Designing a minibinder against a PaaI family thioesterase

A protein surface that mixes aromatic rings, prolines and charged side chains poses a chemical problem: a binder must fit the nonpolar shapes while compensating any polar group that it takes out of water. The target here, a PaaI family thioesterase from the Bacteroidota/Chlorobiota group, presented such a surface. The structures and binding effects below came from a computational model, so they are plausible estimates rather than measurements.

Target sequence: MNKTVEFFKAQIGKEITQSPSPVGMWLRPVLLNVEEGSIKTEIMIRPEMTNPAGMLHGGMIALISDEIIGATIATLEMSDFYPSVNLYTDFLNGAKLGEKITVETIIIRKGKNIINTECKIYNSHQKLIAKSQSNNIKANSKK

Starting design, an 81-residue minibinder: SDPVDGFFIFWLLLFLSPSVFAAQGYNLSEEEFEAAYEEAKETLYRALVEKDGLSPERARREADEFMEEQLEKFRERDRRN

The two are predicted to dock like this:
């Protein structure tokens, strides 16, 4: 039984308002679903997240992806810390100020030293706006 | 500002170390930490009973054991010297 997933399931439907991750708290995600190796959240696009044209900033897409990927790795109940070493993002479409986006992650590969995760972001009409992949490497693995 | 809750402590124990947490500038009294830690245990307990159908006795034991394991892992993250 994955007790981390069970704890997070108790938070489904709630906005995350307390977190030791300041940027994670700042994003104000609403948890929609959680399973081992997979998370679904919803985020409202706020003015400070946009470029001058009122569209979700590409840098914000990267930040959101990295933050939710990190939470997804937590659901694996690993004993070690796995910091990110890269993030690869395809910017496919835009999202406007005031839209709710859906952020979905899935672990692609869980190795001893490397975890590979995919993150897909959809607009309020279920159109794919971005796709990211990240590798997270076990801390101190090269000692 | 906002009081630390069980979700905060659960997240802290899973991902951070005592030294990284201290660097973020949070000031928790022992009472605040203990209260939030107990809240996290209660949240897990209720999930185990209500969602997974464990007996209350087993759910309490497993919630306590899990949270103590996470606390120990948290403390160990800085003990490499």
């Amino acid at each position: 039984m994955n007790k981390t997933v069970e704890f997070f399931k108790a938070q489904i439907g709630k906005e995350i308002t307390q977190s030791p991750s300041p940027v994670g708290m700042w994003l104000r995600p609403v948890l929609l679903n959680v399973e081992e190796g997979s998370i679904k959240t919803e985020i409202m696009i706020r003015p400070e997240m946009t470029n001058p044209a009122g569209m979700l900033h590409g840098g914000m897409i990267a930040l959101i992806s990295d933050e939710i990927i990190g939470a997804t790795i937590a659901t694996l109940e690993m004993s070690d810390f796995y910091p990110s070493v890269n993030l690869y993002t395809d910017f496919l479409n835009g999202a406007k100020l005031g839209e709710k986006i859906t952020v979905e992650t899935i672990i692609i590969r869980k190795g001893k030293n490397i975890i590979n995760t995919e993150c897909k972001i959809y607009n309020s009409h279920q159109k794919l706006i971005a796709k990211s992949q990240s590798n997270n490497i076990k801390a101190n693995s090269k000692k | 500002s906002d009081p630390v809750d069980g979700f905060f402590i659960f997240w802290l124990l899973l991902f951070l170390s005592p030294s990284v947490f201290a660097a973020q500038g949070y000031n928790l009294s022992e009472e605040e930490f203990e209260a939030a830690y107990e809240e996290a245990k209660e949240t897990l307990y209720r999930a185990l009973v209500e969602k997974d159908g464990l007996s209350p006795e087993r759910a309490r034991r497993e919630a306590d054991e899990f949270m103590e394991e996470q606390l120990e892992k948290f403390r160990e993250r800085d003990r490499r010297n």

In the starting model, the binder's first helix lay against Phe7 and Phe8 in the target's N-terminal helix, the target loop around Pro20, and the target's helical Ala71 and Ala74. The binder's third and fourth helices covered the region around target Lys3 and Glu6. Each variant was made from the best design so far.

1. The mutation L44D replaced a leucine in the binder's third helix that rested against target Lys3. The variant was predicted to bind worse than the starting design and was dropped. It could not be placed reliably on the target, so its contacts were unknown. Aspartate can pair with lysine, but here it probably removed useful nonpolar surface and put a charge in a sheltered spot.

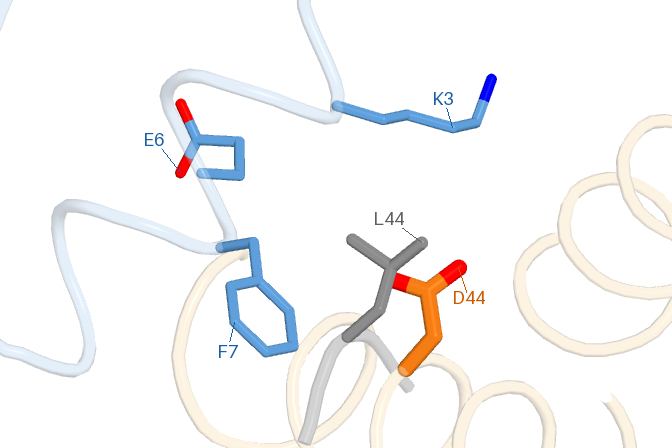
L44D is shown near target Lys3, Glu6 and Phe7, with the variant laid onto the earlier pose, the old side chain gray, the new one orange and target residues blue. In every panel, a dashed line is a polar contact in that particular model; some don't hold up in repeat predictions, and the text doesn't count them.

2. Binder Leu16, in the loop after the first helix, touched target Pro20, and L16M made it a methionine. This variant was predicted to bind better and became the best design so far. Met16 kept the proline contact, and binder Gln24 gained one with target Pro22. A differently shaped nonpolar side chain may have let this region settle against the target loop.

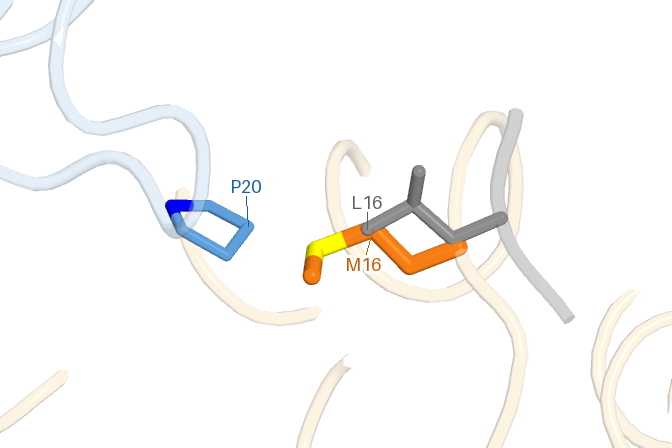
L16M is shown beside target Pro20.

3. In the first helix, L12I exchanged a leucine lying against target Pro20 for its isomer. Predicted binding was worse, and leucine stayed. The model found no dependable placement for the variant. Isoleucine branches closer to the backbone and favors helices less, so it may have disturbed the local fit.

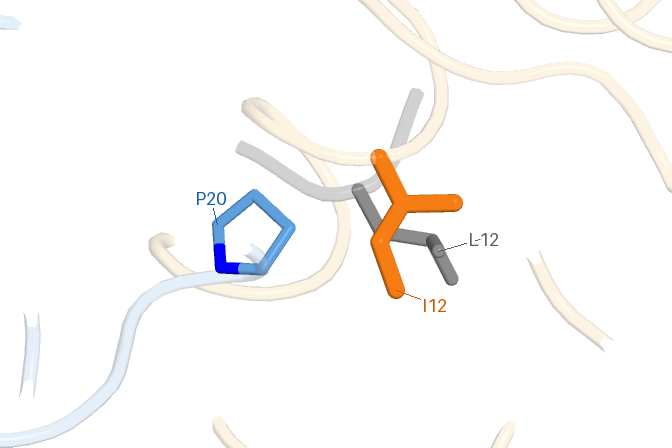
L12I is shown with target Pro20.

4. M16I put isoleucine in place of the binder's loop methionine, which contacted target Pro20. The variant was predicted to bind about as well, and Met16 was retained. Ile16 still met Pro20, while binder Phe21 lost touch with it, and binder Gln24 traded its contact with target Pro22 for a hydrogen bond to the Pro20 backbone. These shifts may have balanced out, but the contacts did not explain why leucine had fared less well.

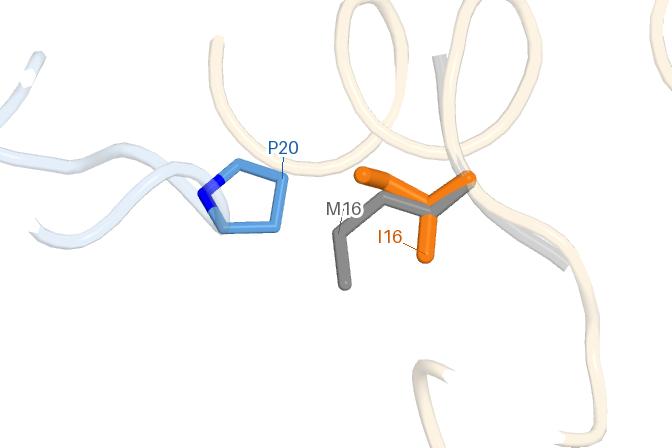
M16I is shown next to target Pro20.

5. Binder Phe8, in the first helix, lay along target Gln18, Ser19 and Pro20 before the mutation F8R. The variant was predicted to bind far worse and was discarded. No trustworthy pose emerged. Aromatic rings stack well on proline, and a flexible, charged arginine was probably a poor substitute.

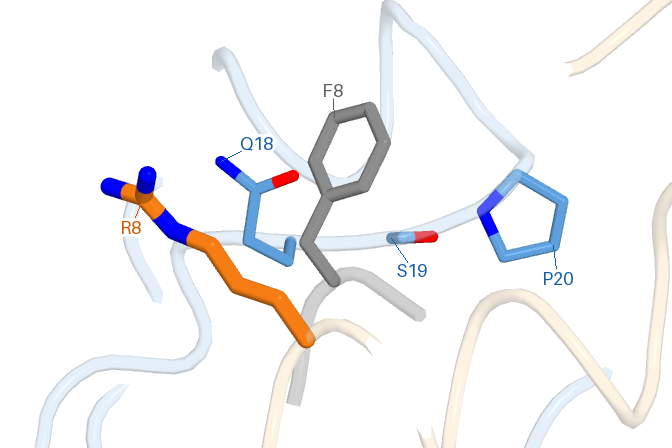
F8R is shown with target Gln18, Ser19 and Pro20.

6. F15T and Q24L came together, replacing a first-helix phenylalanine that contacted target Ala74 and a second-helix glutamine that contacted target Pro22. The variant was predicted to bind better, and both mutations were carried forward. Thr15 only grazed Ala74, while Leu24 sat against Pro22. Binder Leu14, Met16 and Phe66 gained contacts with target Ala74, Ser21 and Glu77, respectively, whereas binder Trp11 left target Ser21 and binder Phe21 left target Pro20. Leucine may have suited the proline ring, and threonine may have made room for its neighbors, but neither mutation could be credited alone.

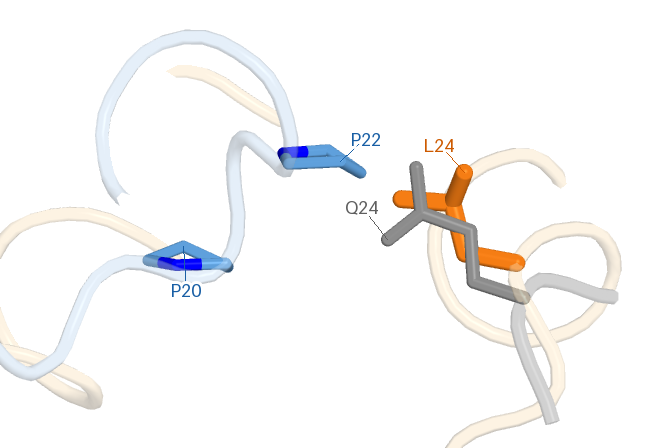
Q24L is shown with target Pro20 and Pro22.

7. Near the binder's N-terminus, D2I replaced a loop aspartate that only brushed target Gln18. Predicted binding was essentially unchanged, and the mutation was not kept. Ile2 found no lasting partner, and binder Tyr26 lost a hydrogen bond to the backbone of target Ser19. Position 2 was probably too peripheral to matter much.

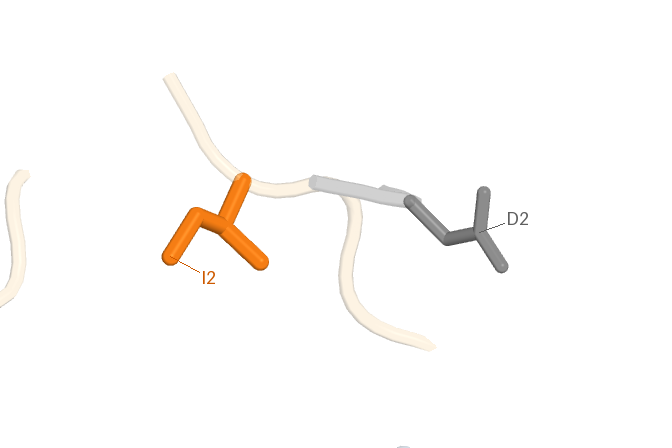
D2I is shown with the old binder laid onto the new pose and no target residue near enough to draw.

8. F10Q changed a first-helix phenylalanine that nestled against target Thr4, Phe7 and Phe8. This variant was predicted to bind far worse, so phenylalanine remained. Of those partners, Gln10 reached only Phe7. Binder Leu14 picked up target Thr4 and Phe8, and binder Phe66 moved from target Glu77 to Thr4. These adjustments apparently could not make up for replacing a ring in an aromatic cluster with a polar amide.

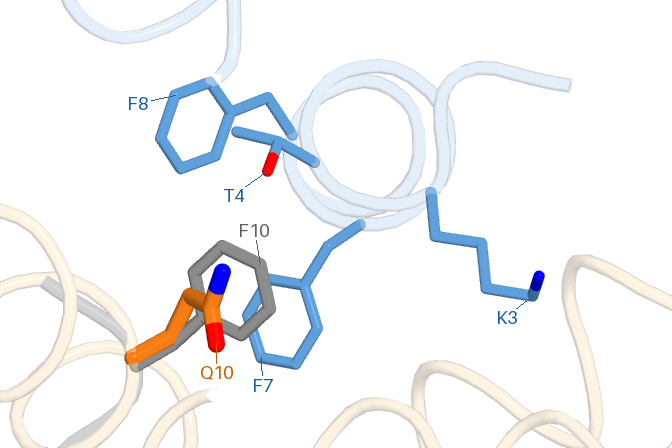
F10Q is shown among target Lys3, Thr4, Phe7 and Phe8.

9. Glu62, in the binder's fourth helix, lay against target Lys3 and formed a salt bridge with it; E62D shortened this side chain. The variant was predicted to bind about the same and was not adopted. Asp62 scarcely reached the lysine, while binder Arg77 gained a contact with target Phe81. Either the salt bridge was worth little, as is common near solvent, or the new contact offset its loss.

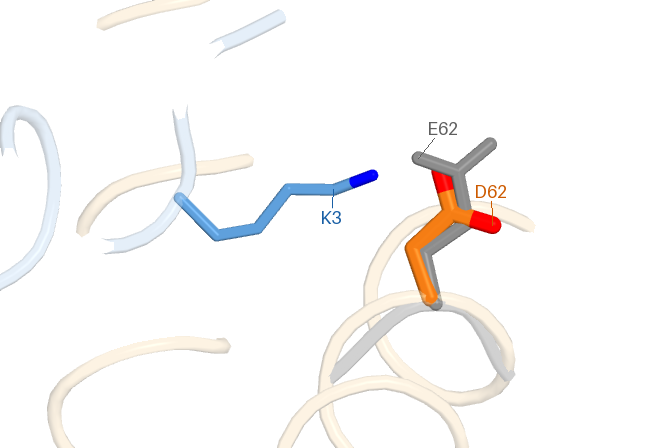
E62D is shown with target Lys3.

10. L54A trimmed a binder loop leucine that touched target Met1. Binding was predicted to stay much the same, and leucine was kept. Ala54 made no persistent target contact. Binder Leu48 reached target Lys3, binder Lys51 formed a salt bridge with target Glu6, and binder Asp52 no longer sat near that like charge. Binder Tyr26 lost its hydrogen bond to target Ser19. Gains and losses may have cancelled.

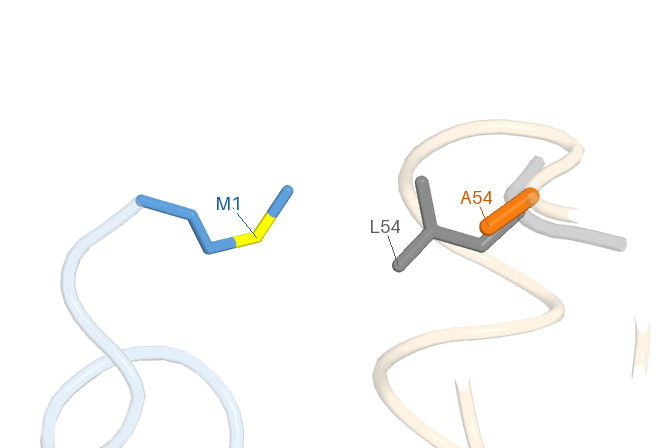
L54A is shown beside target Met1.

11. In the third helix, A40G removed a methyl group that rested on target Phe7. The variant was predicted to bind worse and was set aside. Gly40 hardly met the ring. Lost packing and glycine's tendency to loosen helices could both have contributed.

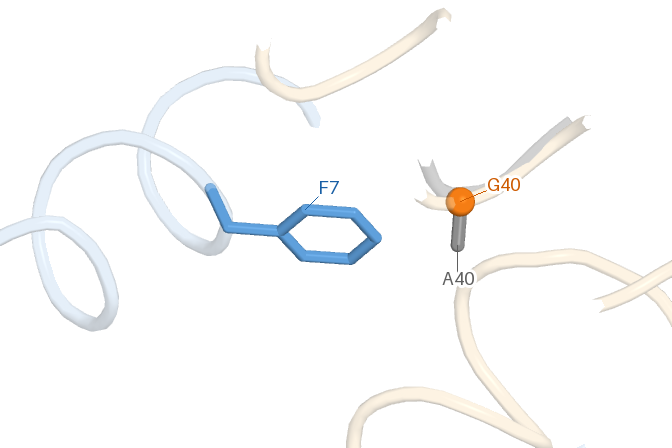
A40G is shown with target Phe7.

12. M16K and R77F were made together. The binder's loop methionine had contacted target Pro20 and Ser21, while its fourth-helix arginine had no consistent partner. Predicted binding was far worse, and neither mutation was kept. Lys16 lay against target Ser79 instead, and Phe77 met target Phe81. Binder Leu14 and Leu24 lost target Ala74 and Pro22, respectively, and binder Tyr26 lost its hydrogen bond to target Ser19. A charge at position 16 plausibly disrupted packing around the prolines, although its effect was not separated from that of R77F.

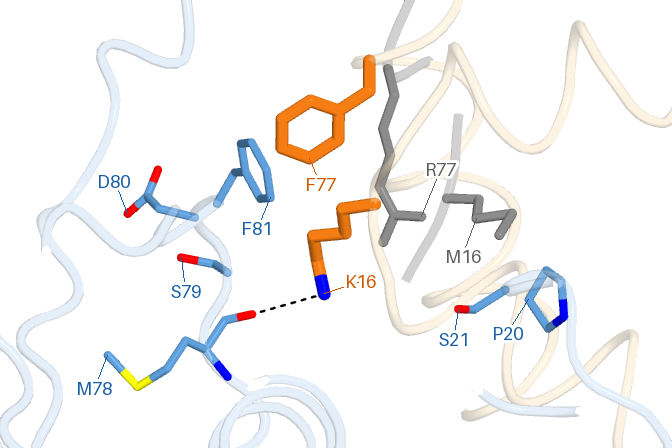
M16K and R77F are shown with target Pro20, Ser21, Met78, Ser79, Asp80 and Phe81.

13. Binder Trp11, in the first helix, contacted target Phe8, Pro20 and Ala71, and W11Y gave it a smaller aromatic side chain. The variant was predicted to bind better and became the best design so far. Tyr11 kept the same partners, while binder Leu14 gained target Phe8 and binder Arg77 gained target Phe81. The smaller ring may have preserved the packing while letting nearby surfaces approach.

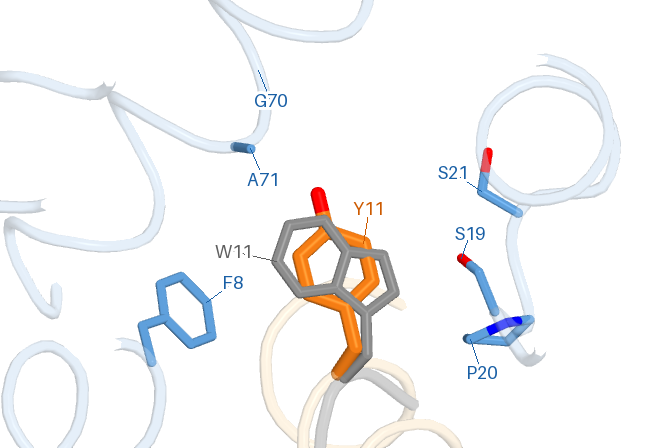
W11Y is shown with target Phe8, Ser19, Pro20, Ser21, Gly70 and Ala71.

14. Y26M replaced a binder loop tyrosine that now lay on target Pro20 and hydrogen-bonded to its backbone. The variant was predicted to bind about equally well, and tyrosine stayed. Met26 kept the packing without the hydrogen bond, suggesting that the bond added little.

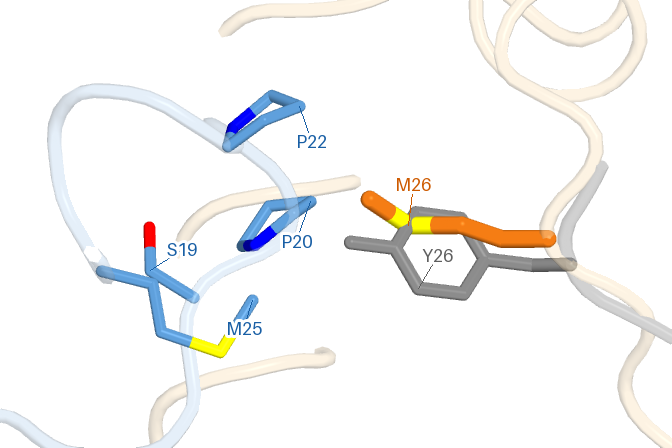
Y26M is shown with target Ser19, Pro20, Pro22 and Met25.

15. E62R reversed the charge of the fourth-helix glutamate paired with target Lys3. This variant was predicted to bind worse and was dropped. Arg62 had no stable target contact, although binder Tyr11 gained a hydrogen bond to the backbone of target Ala71. Since aspartate had been tolerated with little contact, a positive charge near the lysine was a likelier cause than the missing salt bridge alone.

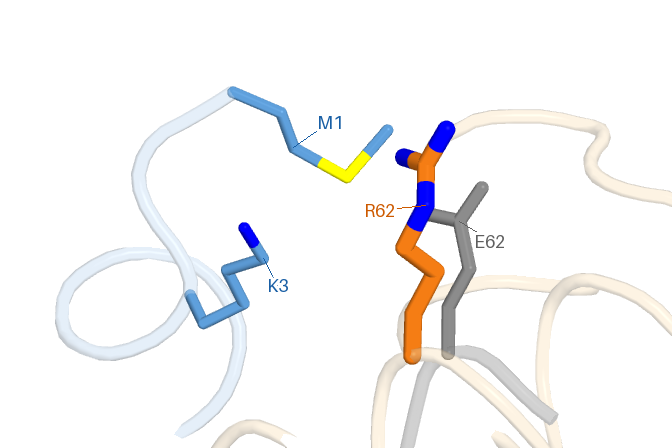
E62R is shown with target Met1 and Lys3.

16. In the third helix, K51N replaced a lysine that made only glancing contact with target Glu6. The variant was predicted to bind better, and the mutation was kept. Asn51 hydrogen-bonded to Glu6, and binder Leu48 gained a contact with target Lys3. The short amide probably met the carboxylate at less cost in flexibility than a long lysine.

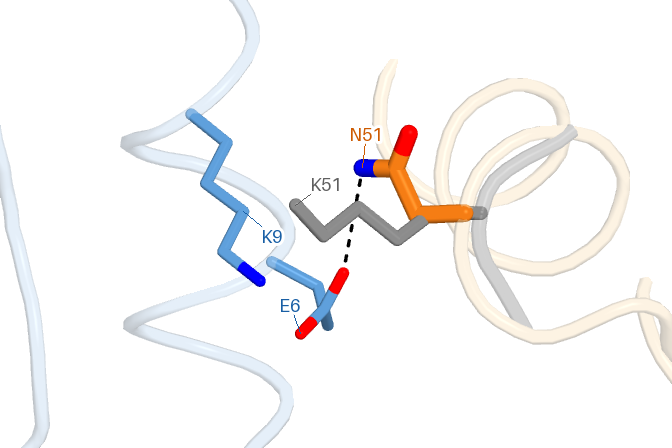
K51N is shown with target Glu6 and Lys9.

This last variant was the best overall, carrying W11Y, F15T, L16M, Q24L and K51N. It was predicted to bind far better than the starting design, and its interface was modelled with confidence.

Final design: SDPVDGFFIFYLLLTMSPSVFAALGYNLSEEEFEAAYEEAKETLYRALVENDGLSPERARREADEFMEEQLEKFRERDRRN

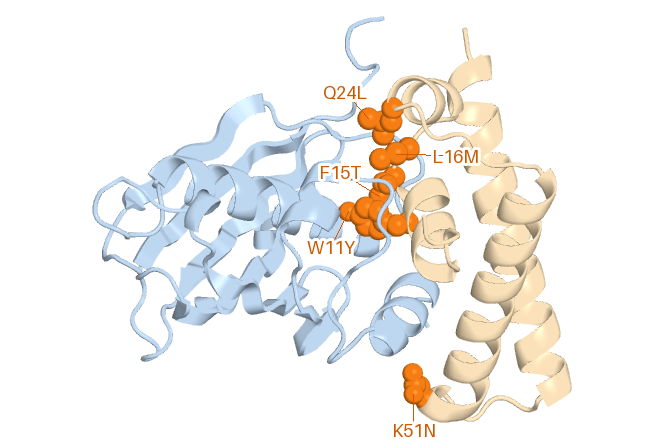
The final complex is shown with the target pale blue, the binder pale orange and the side chains that differ from the start as orange spheres.

Against this target, the predictions favored an aromatic face on the binder's first helix: phenylalanine at position 8 for the target's Pro20 loop, phenylalanine at 10 for target Phe7 and Phe8, and tyrosine rather than tryptophan at 11. Binder Phe7 shared this face but was never varied. Around it, they favored nonpolar binder side chains of particular shapes: leucine at 12 and 44, methionine or isoleucine at 16, and alanine over glycine at 40. Thr15 and Leu24 were supported only as a pair.

At the polar edge, the predictions favored asparagine at binder position 51 for target Glu6, and either acidic residue at 62 near target Lys3. Binder positions 2, 26 and 54 tolerated the mutations tried. The changes to avoid were charged or polar replacements at 8, 10, 44 and probably 16, isoleucine at 12, glycine at 40, and a positive charge at 62.